Biochemist: This site mixes exposed hydrophobic side chains and prolines with acidic and polar groups, so a binder has to cover greasy surface while compensating the polar atoms it strips of water. The target is a bacterial rhamnogalacturonan lyase domain-containing protein, and we begin with a 66-residue minibinder.

The target sequence: MQSKPSLLAWITCDGVHLDPASGKHTILGVFSNIKARSFPVTHPYMVWFLTLTDVQPGTHRIRMSMGLNPANPVELIAREFESQSPLHRINLINELRNLRFDQPGDYAIVIEVDDDPILATNLTVT

The starting binder: MLRARLFRNQQGQYIVVVKLPNGVKVLPVTDNRLSAEVEDDDGRRWLVSAERSGDVWTLRVELLSR

This is the structural model for those sequences.
Amino acid sequence: MQSKPSLLAWITCDGVHLDPASGKHTILGVFSNIKARSFPVTHPYMVWFLTLTDVQPGTHRIRMSMGLNPANPVELIAREFESQSPLHRINLINELRNLRFDQPGDYAIVIEVDDDPILATNLTVT
Amino acid sequence: MLRARLFRNQQGQYIVVVKLPNGVKVLPVTDNRLSAEVEDDDGRRWLVSAERSGDVWTLRVELLSR
């Protein structure tokens, strides 16, 4: 029996910098909610920083969906990633540009690996 | 085949995610109970229910009559 992927971190932030000398990530402007003066609003740029573990070797797919609760979430990102070992931690840097919010609310977030949901949570927009 | 999973968010609230071939539906749980109809991509209707008894959750997915 193989372990299922575990999500160690899901962090919404203004940006992520990769230091080319050290290979380290710096996570900039972490936030837990979004505030807007009026709706609809387009958020020009954000990053979803994810850390995965317990991922079997090989190629995998990750899908990230968002929708207003209790709406049907819409896919924002679907991409492949590689794992070398289930013991490794895998950082995924996911840029989201021009993300539109038509109204305030608690937007549902669903993250899937290989079509299996591994996280379901919310992003509050007021 | 309709699949469902129960999750707990960072605020301690429970939600049920229903997996469809082309997406997901998110069903909030209120007062430790959920009963909701979900239509799949083929037009079939399903009853998705969750109920907490003590520390144990029961999650059921039942095909409804057409």

Structural biologist: Every structure and outcome here is a computed prediction, with no binding measurement behind it. The starting binder has no reliably placed pose on the target.

Biochemist: Each design builds on the best design so far, initially that starting sequence. If V17F/V56D were built, would it bind better?

Structural biologist: These valines lie in binder strands 2 and 6, with no assignable target contacts. The pair is predicted to fall short. No reliable pose emerges, and I can't separate the two mutations' effects.

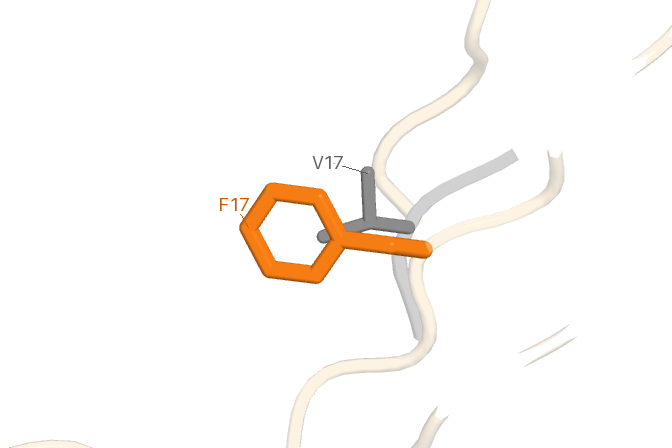
V17F, with the old binder overlaid on the new pose, the old side chain gray and the new one orange; target residues, blue in close-ups, are too distant to appear. Only one of the repeated predictions is pictured each time, with dashes for its possible hydrogen bonds; only those that persist from model to model count as bonds in the text.

Biochemist: Does F7T make the binder less effective?

Structural biologist: F7 is in strand 1, its partners unknown. Yes, predicted binding is weaker. The pose stays uncertain, so contacts can't explain why.

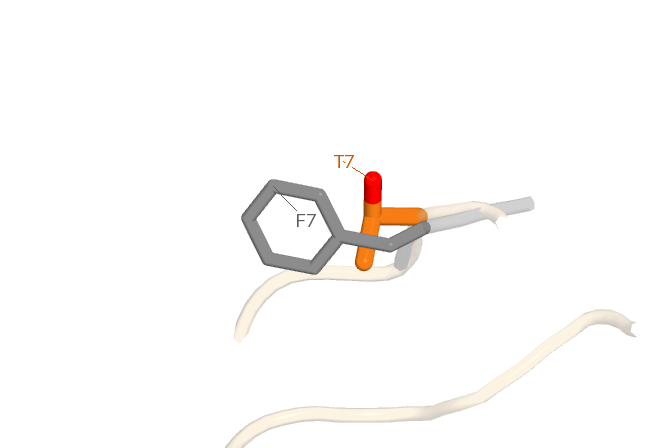
F7T, with the old binder overlaid on the new pose and no target residue near enough to draw.

Biochemist: What does V24P do to affinity?

Structural biologist: V24 sits in strand 3, without dependable contacts. The mutation reduces predicted affinity. There is still no trustworthy pose, but proline lacks a backbone NH and may disturb the strand.

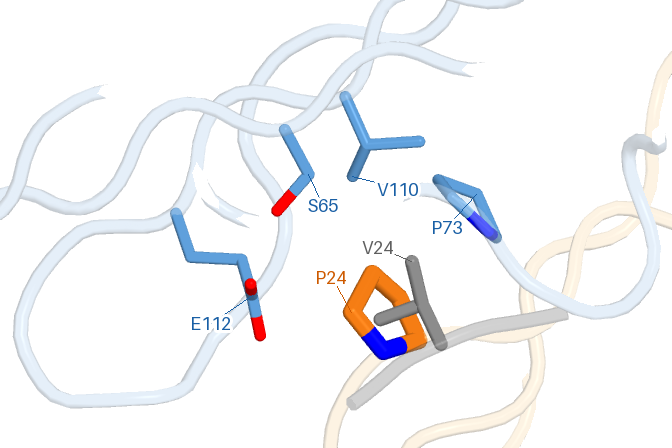
V24P beside target S65, P73, V110 and E112.

Biochemist: How would you sort N9D: stronger, weaker or no change?

Structural biologist: N9, in strand 1, has no established partner. No real change is predicted. Turning its amide into a carboxylate leaves the placement unresolved.

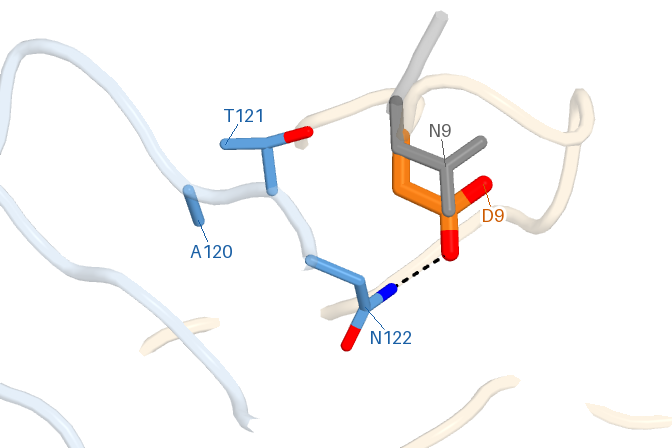
N9D beside target A120, T121 and N122.

Biochemist: Is binding enhanced by N22D?

Structural biologist: N22 is a loop residue with unknown contacts. No, modelled binding is essentially unaltered, and the pose remains unsettled.

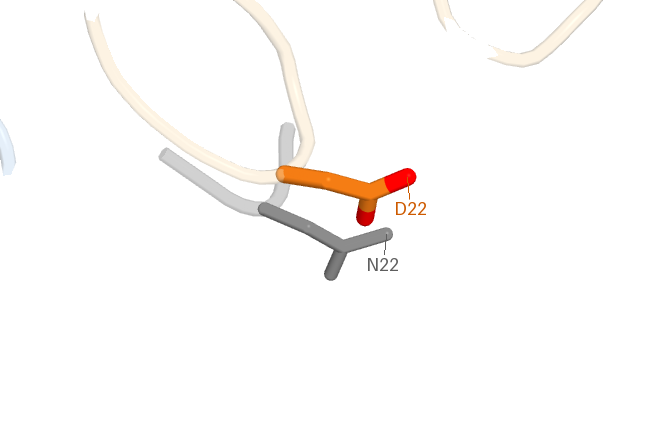
N22D, with no target residue close enough to show.

Biochemist: Would F7D beat the best design so far?

Structural biologist: That replaces the strand 1 ring, whose partners are undetermined, with a small acid. Probably not; it is expected to bind less well. No reliable pose shows whether the lost ring or the added charge matters more.

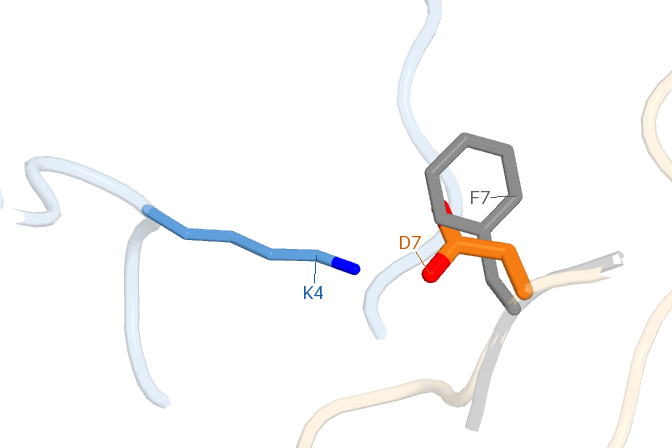
F7D near target K4, with the old binder overlaid on the new pose.

Biochemist: Does F7M render the binder less effective?

Structural biologist: Here the same unplaced ring becomes a flexible hydrophobic chain. Yes, it is less effective in the prediction. The pose is again uncertain, though the result suggests that hydrophobicity alone isn't enough.

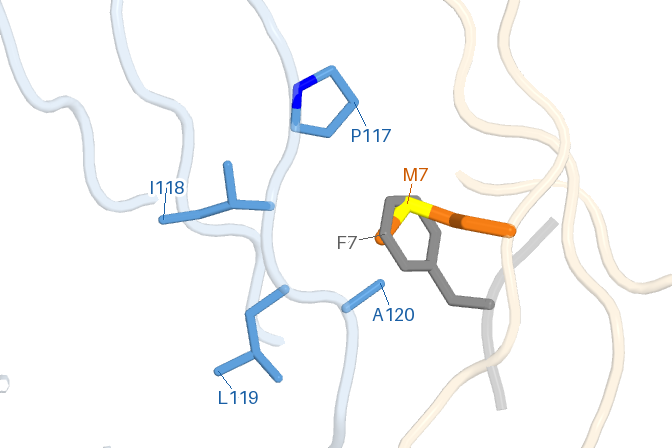
F7M beside target P117, I118, L119 and A120.

Biochemist: What happens to affinity with V24L?

Structural biologist: That strand 3 valine has no defined contacts, and computed affinity stays about level. No firm pose appears, but the position seems to accept a larger aliphatic side chain more readily than proline.

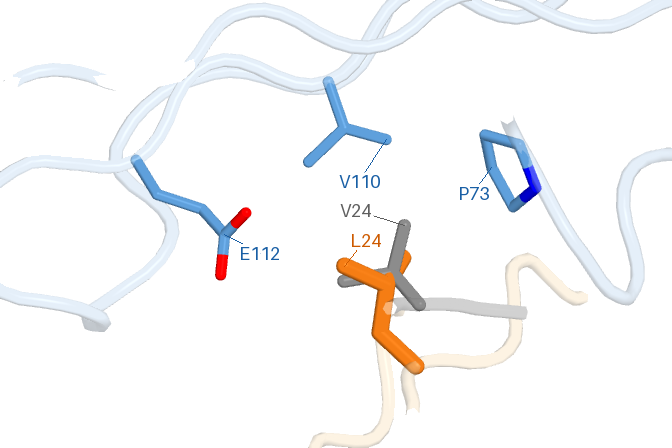
V24L beside target P73, V110 and E112.

Biochemist: Which bin does F7I belong in: stronger, weaker or unchanged?

Structural biologist: The phenylalanine's contacts remain unassigned, and the prediction is weaker binding. Without a dependable pose I can only infer that branched bulk is a poor substitute for a flat ring.

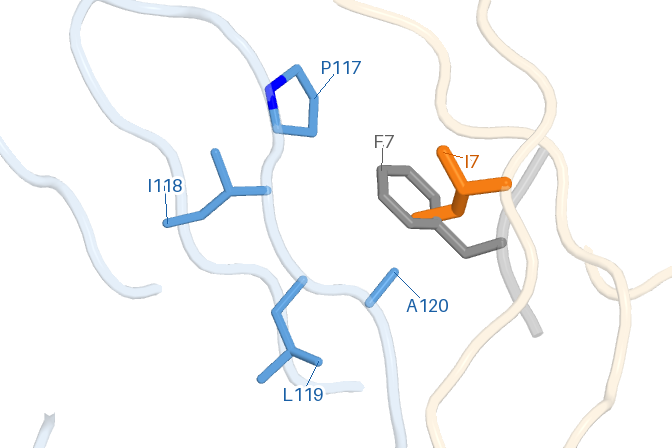
F7I beside target P117, I118, L119 and A120.

Biochemist: Does Q10N enhance binding?

Structural biologist: Q10 sits in the loop after strand 1, with no established partner. Yes, predicted binding is greatly enhanced, and this becomes the best design so far. The binder now has a well-defined pose. Its N10 hydrogen bonds to target T121 through both backbone and side chain, and also to the backbone of target N122. Asparagine is one methylene shorter than glutamine, which plausibly holds the amide where it can meet that target strand.

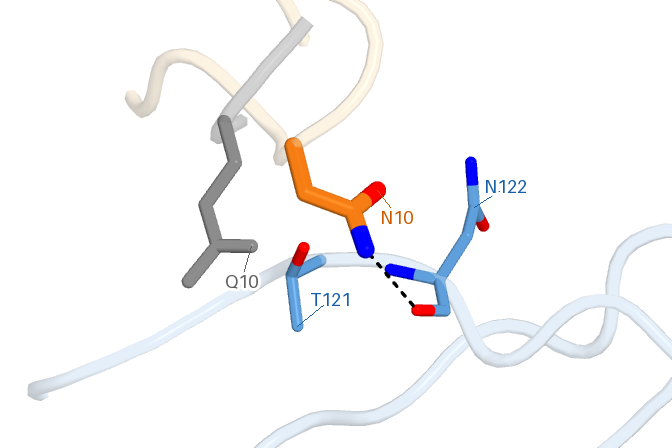
Q10N beside target T121 and N122.

Biochemist: With Q10N carried forward, would adding I15E give a better binder?

Structural biologist: I15, in strand 2, rests against target A120. Probably not; it is predicted to fall far short. The defined pose disappears, likely because a carboxylate is costly to bury beside an alanine methyl group.

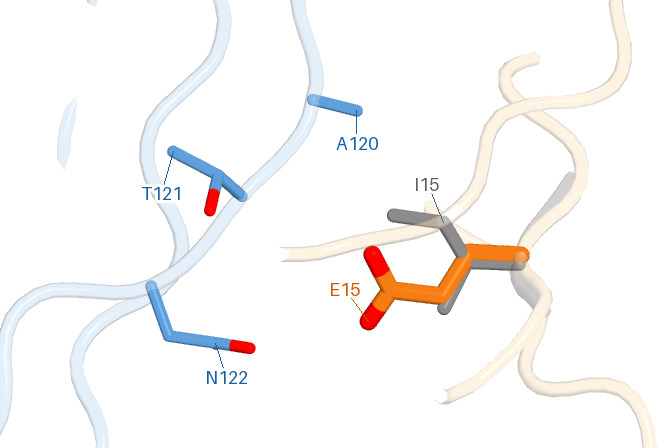
I15E beside target A120, T121 and N122.

Biochemist: Does F7I/V26W make binding less effective?

Structural biologist: In the current pose, binder F7 lies across target P117, I118, L119 and A120. Binder V26, in strand 3, touches target P70 and shares a backbone-to-backbone hydrogen bond with it. Yes, modelled binding is far weaker, with no reliable pose. Tryptophan may be too bulky, but F7I is already unfavorable in the starting binder, so I can't apportion the loss.

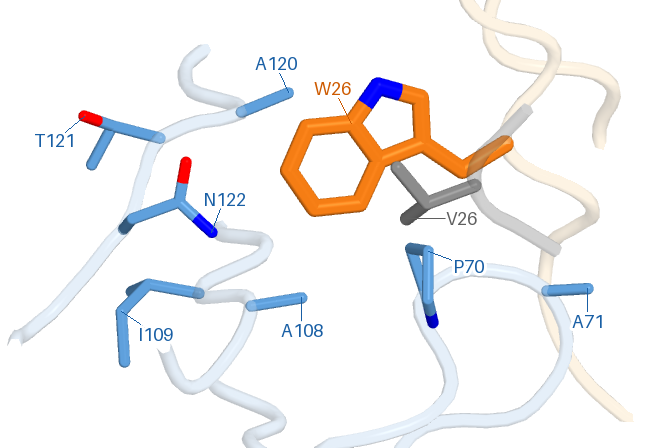
V26W with nearby target residues including P70, A71, A108 and A120.

Biochemist: What does V26A do to affinity?

Structural biologist: It trims that valine lying against target P70, and it reduces predicted affinity. Alanine keeps both the backbone bond and the contact with P70. Elsewhere, binder N9 gains a hydrogen bond to target N122 while binder Q11 loses its own, and binder V24 picks up contact with target E112. Those shifts don't clearly explain the loss; perhaps alanine fills the space less well.

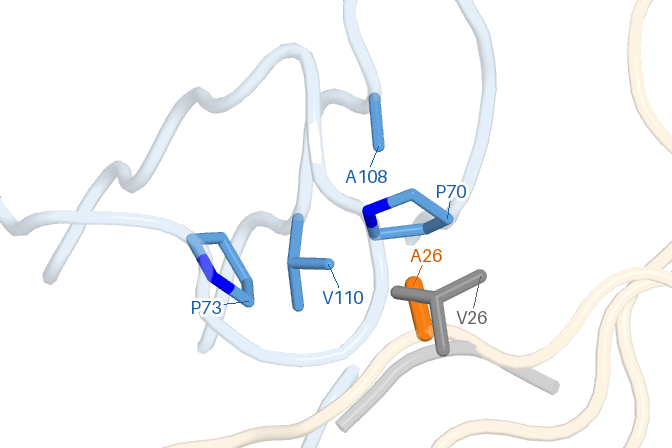
V26A beside target P70, P73, A108 and V110.

Biochemist: Sort F7M, now in the presence of N10: stronger, weaker or no change?

Structural biologist: The ring it replaces covers target P117 through A120. Much weaker, by prediction, and the pose becomes uncertain. That stretch seems to suit a broad, rigid aromatic face, which would also fit the threonine, aspartate and isoleucine results.

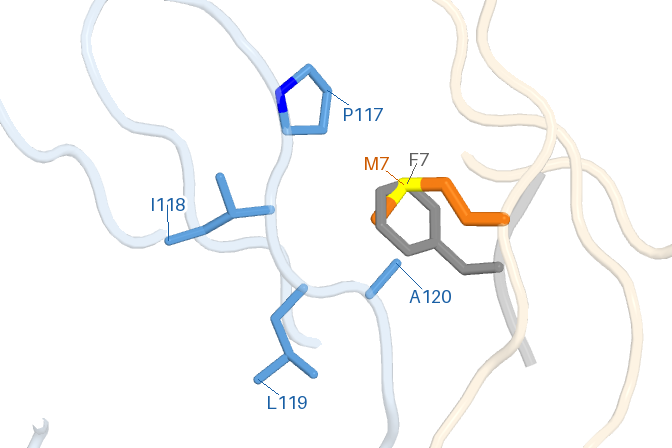
F7M beside target P117, I118, L119 and A120.

Biochemist: Is binding enhanced by V24N/K25R?

Structural biologist: Both are in strand 3, where V24 nestles against target P73 and V110, and K25 leans on target A71. No, computed binding is sharply diminished, and the binder loses its clear placement. An amide may suit that nonpolar patch poorly, consistent with leucine being tolerated earlier, but the arginine could also contribute.

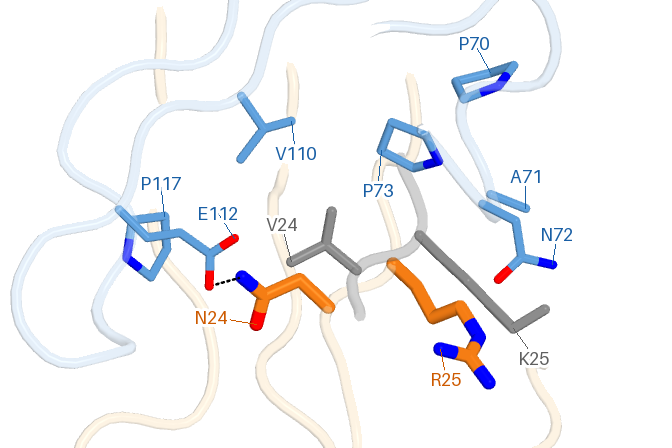
V24N/K25R with nearby target residues including A71, P73, V110 and E112.

Biochemist: Assuming R3S/V26F were built, would it beat the best design so far?

Structural biologist: R3, in strand 1, hydrogen bonds to the backbone of target D115, and V26 meets target P70. Probably not; expected binding is far poorer, with no dependable pose. Serine may be too short to reach, or phenylalanine too large to fit. Neither mutation is seen alone.

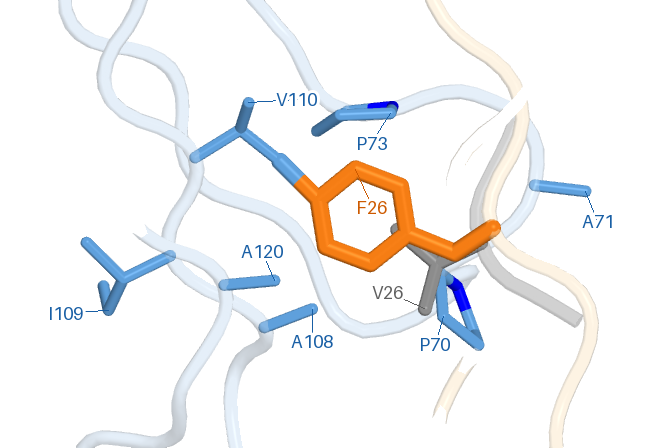
V26F with nearby target residues including P70, P73, A108 and V110.

Biochemist: Does I15V leave the binder less effective?

Structural biologist: It shortens the isoleucine that rests on target A120. No, it is predicted to be more effective, making this the best design so far. Valine only grazes A120, so added contact there isn't the explanation. A smaller side chain may let the surrounding surfaces settle together while, unlike glutamate, keeping the spot nonpolar.

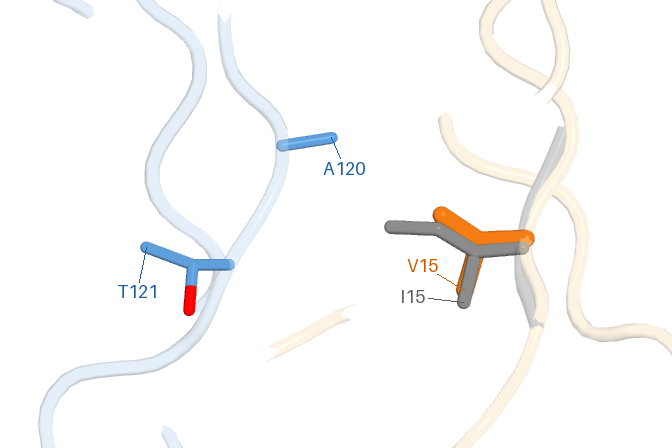
I15V beside target A120 and T121.

Biochemist: On top of Q10N/I15V, what does R5K/D31N do to affinity?

Structural biologist: Binder R5, in strand 1, forms a salt bridge with target D116 and a hydrogen bond to the backbone of target P117, but lies near the target's positively charged K4. Binder D31, in a loop, has no persistent target contact. The pair raises predicted affinity, and both mutations are carried forward.

K5 keeps the salt bridge and hydrogen bond without the close approach to target K4, and binder K25 gains a hydrogen bond to the backbone of target A71. N31 still has no lasting partner. Reduced repulsion is a plausible reason, although D31N also removes a negative charge, and neither mutation can take sole credit.

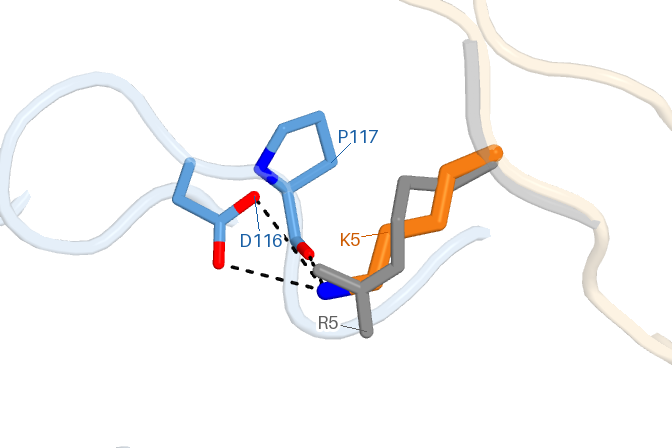
R5K beside target D116 and P117.

Biochemist: Where does adding L2I fall: stronger, weaker or no change?

Structural biologist: L2 is a loop residue with no regular target contact. Predicted binding is about the same, so leucine stays. Isoleucine doesn't engage the target either, which probably explains the indifference.

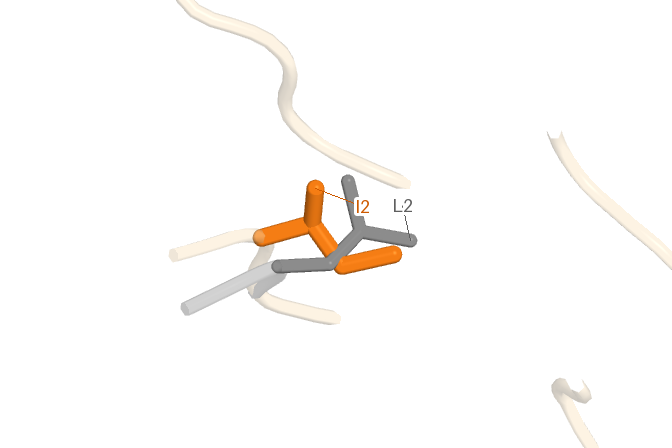
L2I, with no target residue near enough to draw.

Biochemist: Which design is best overall?

Structural biologist: The one carrying R5K/Q10N/I15V/D31N. It is predicted to bind far better than the starting binder, with a confidently modelled interface.

Its sequence: MLRAKLFRNNQGQYVVVVKLPNGVKVLPVTNNRLSAEVEDDDGRRWLVSAERSGDVWTLRVELLSR

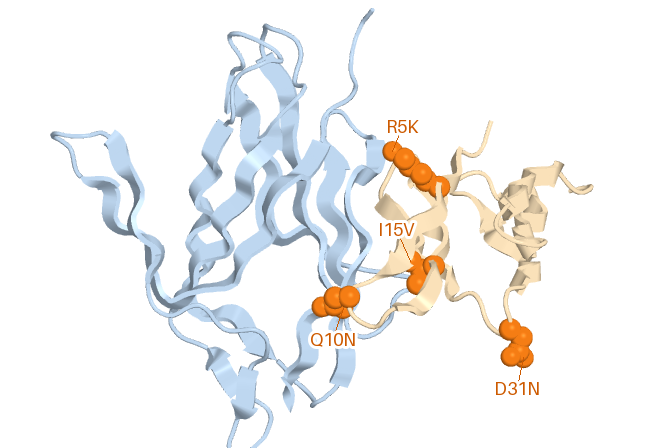
The whole final complex, with the target pale blue, the binder pale orange and the side chains changed by R5K/Q10N/I15V/D31N as orange spheres.

Biochemist: So what does this target want from a binder?

Structural biologist: The predictions favor a closely fitted nonpolar center with polar anchors on either side. One anchor is the short amide of binder N10, bonding to target T121 and N122. Beside it, binder N9 touches T121, and binder Q11 hydrogen bonds to target D106 and N122.

In the center, they favor phenylalanine at binder position 7 over target P117 through A120, and a small hydrophobic side chain at 15. Binder position 24 suits an aliphatic residue facing target P73 and V110, while binder K25 and V26 hold the target loop at A71 and P70.

The other anchor is basic. Binder K5 pairs with target D116, and binder R3 reaches the backbone of target D115. Binder K19 forms salt bridges with target E112 and D115 despite the nearby target R63, and binder V17 rests on target P117, though no design isolates the contributions of these residues.

The predictions argue against replacing the ring at 7, putting an acid at 15 or proline at 24, and shrinking 26 to alanine. Large aromatics at 26 and a polar residue at 24 also look risky, although that evidence comes only from paired mutations.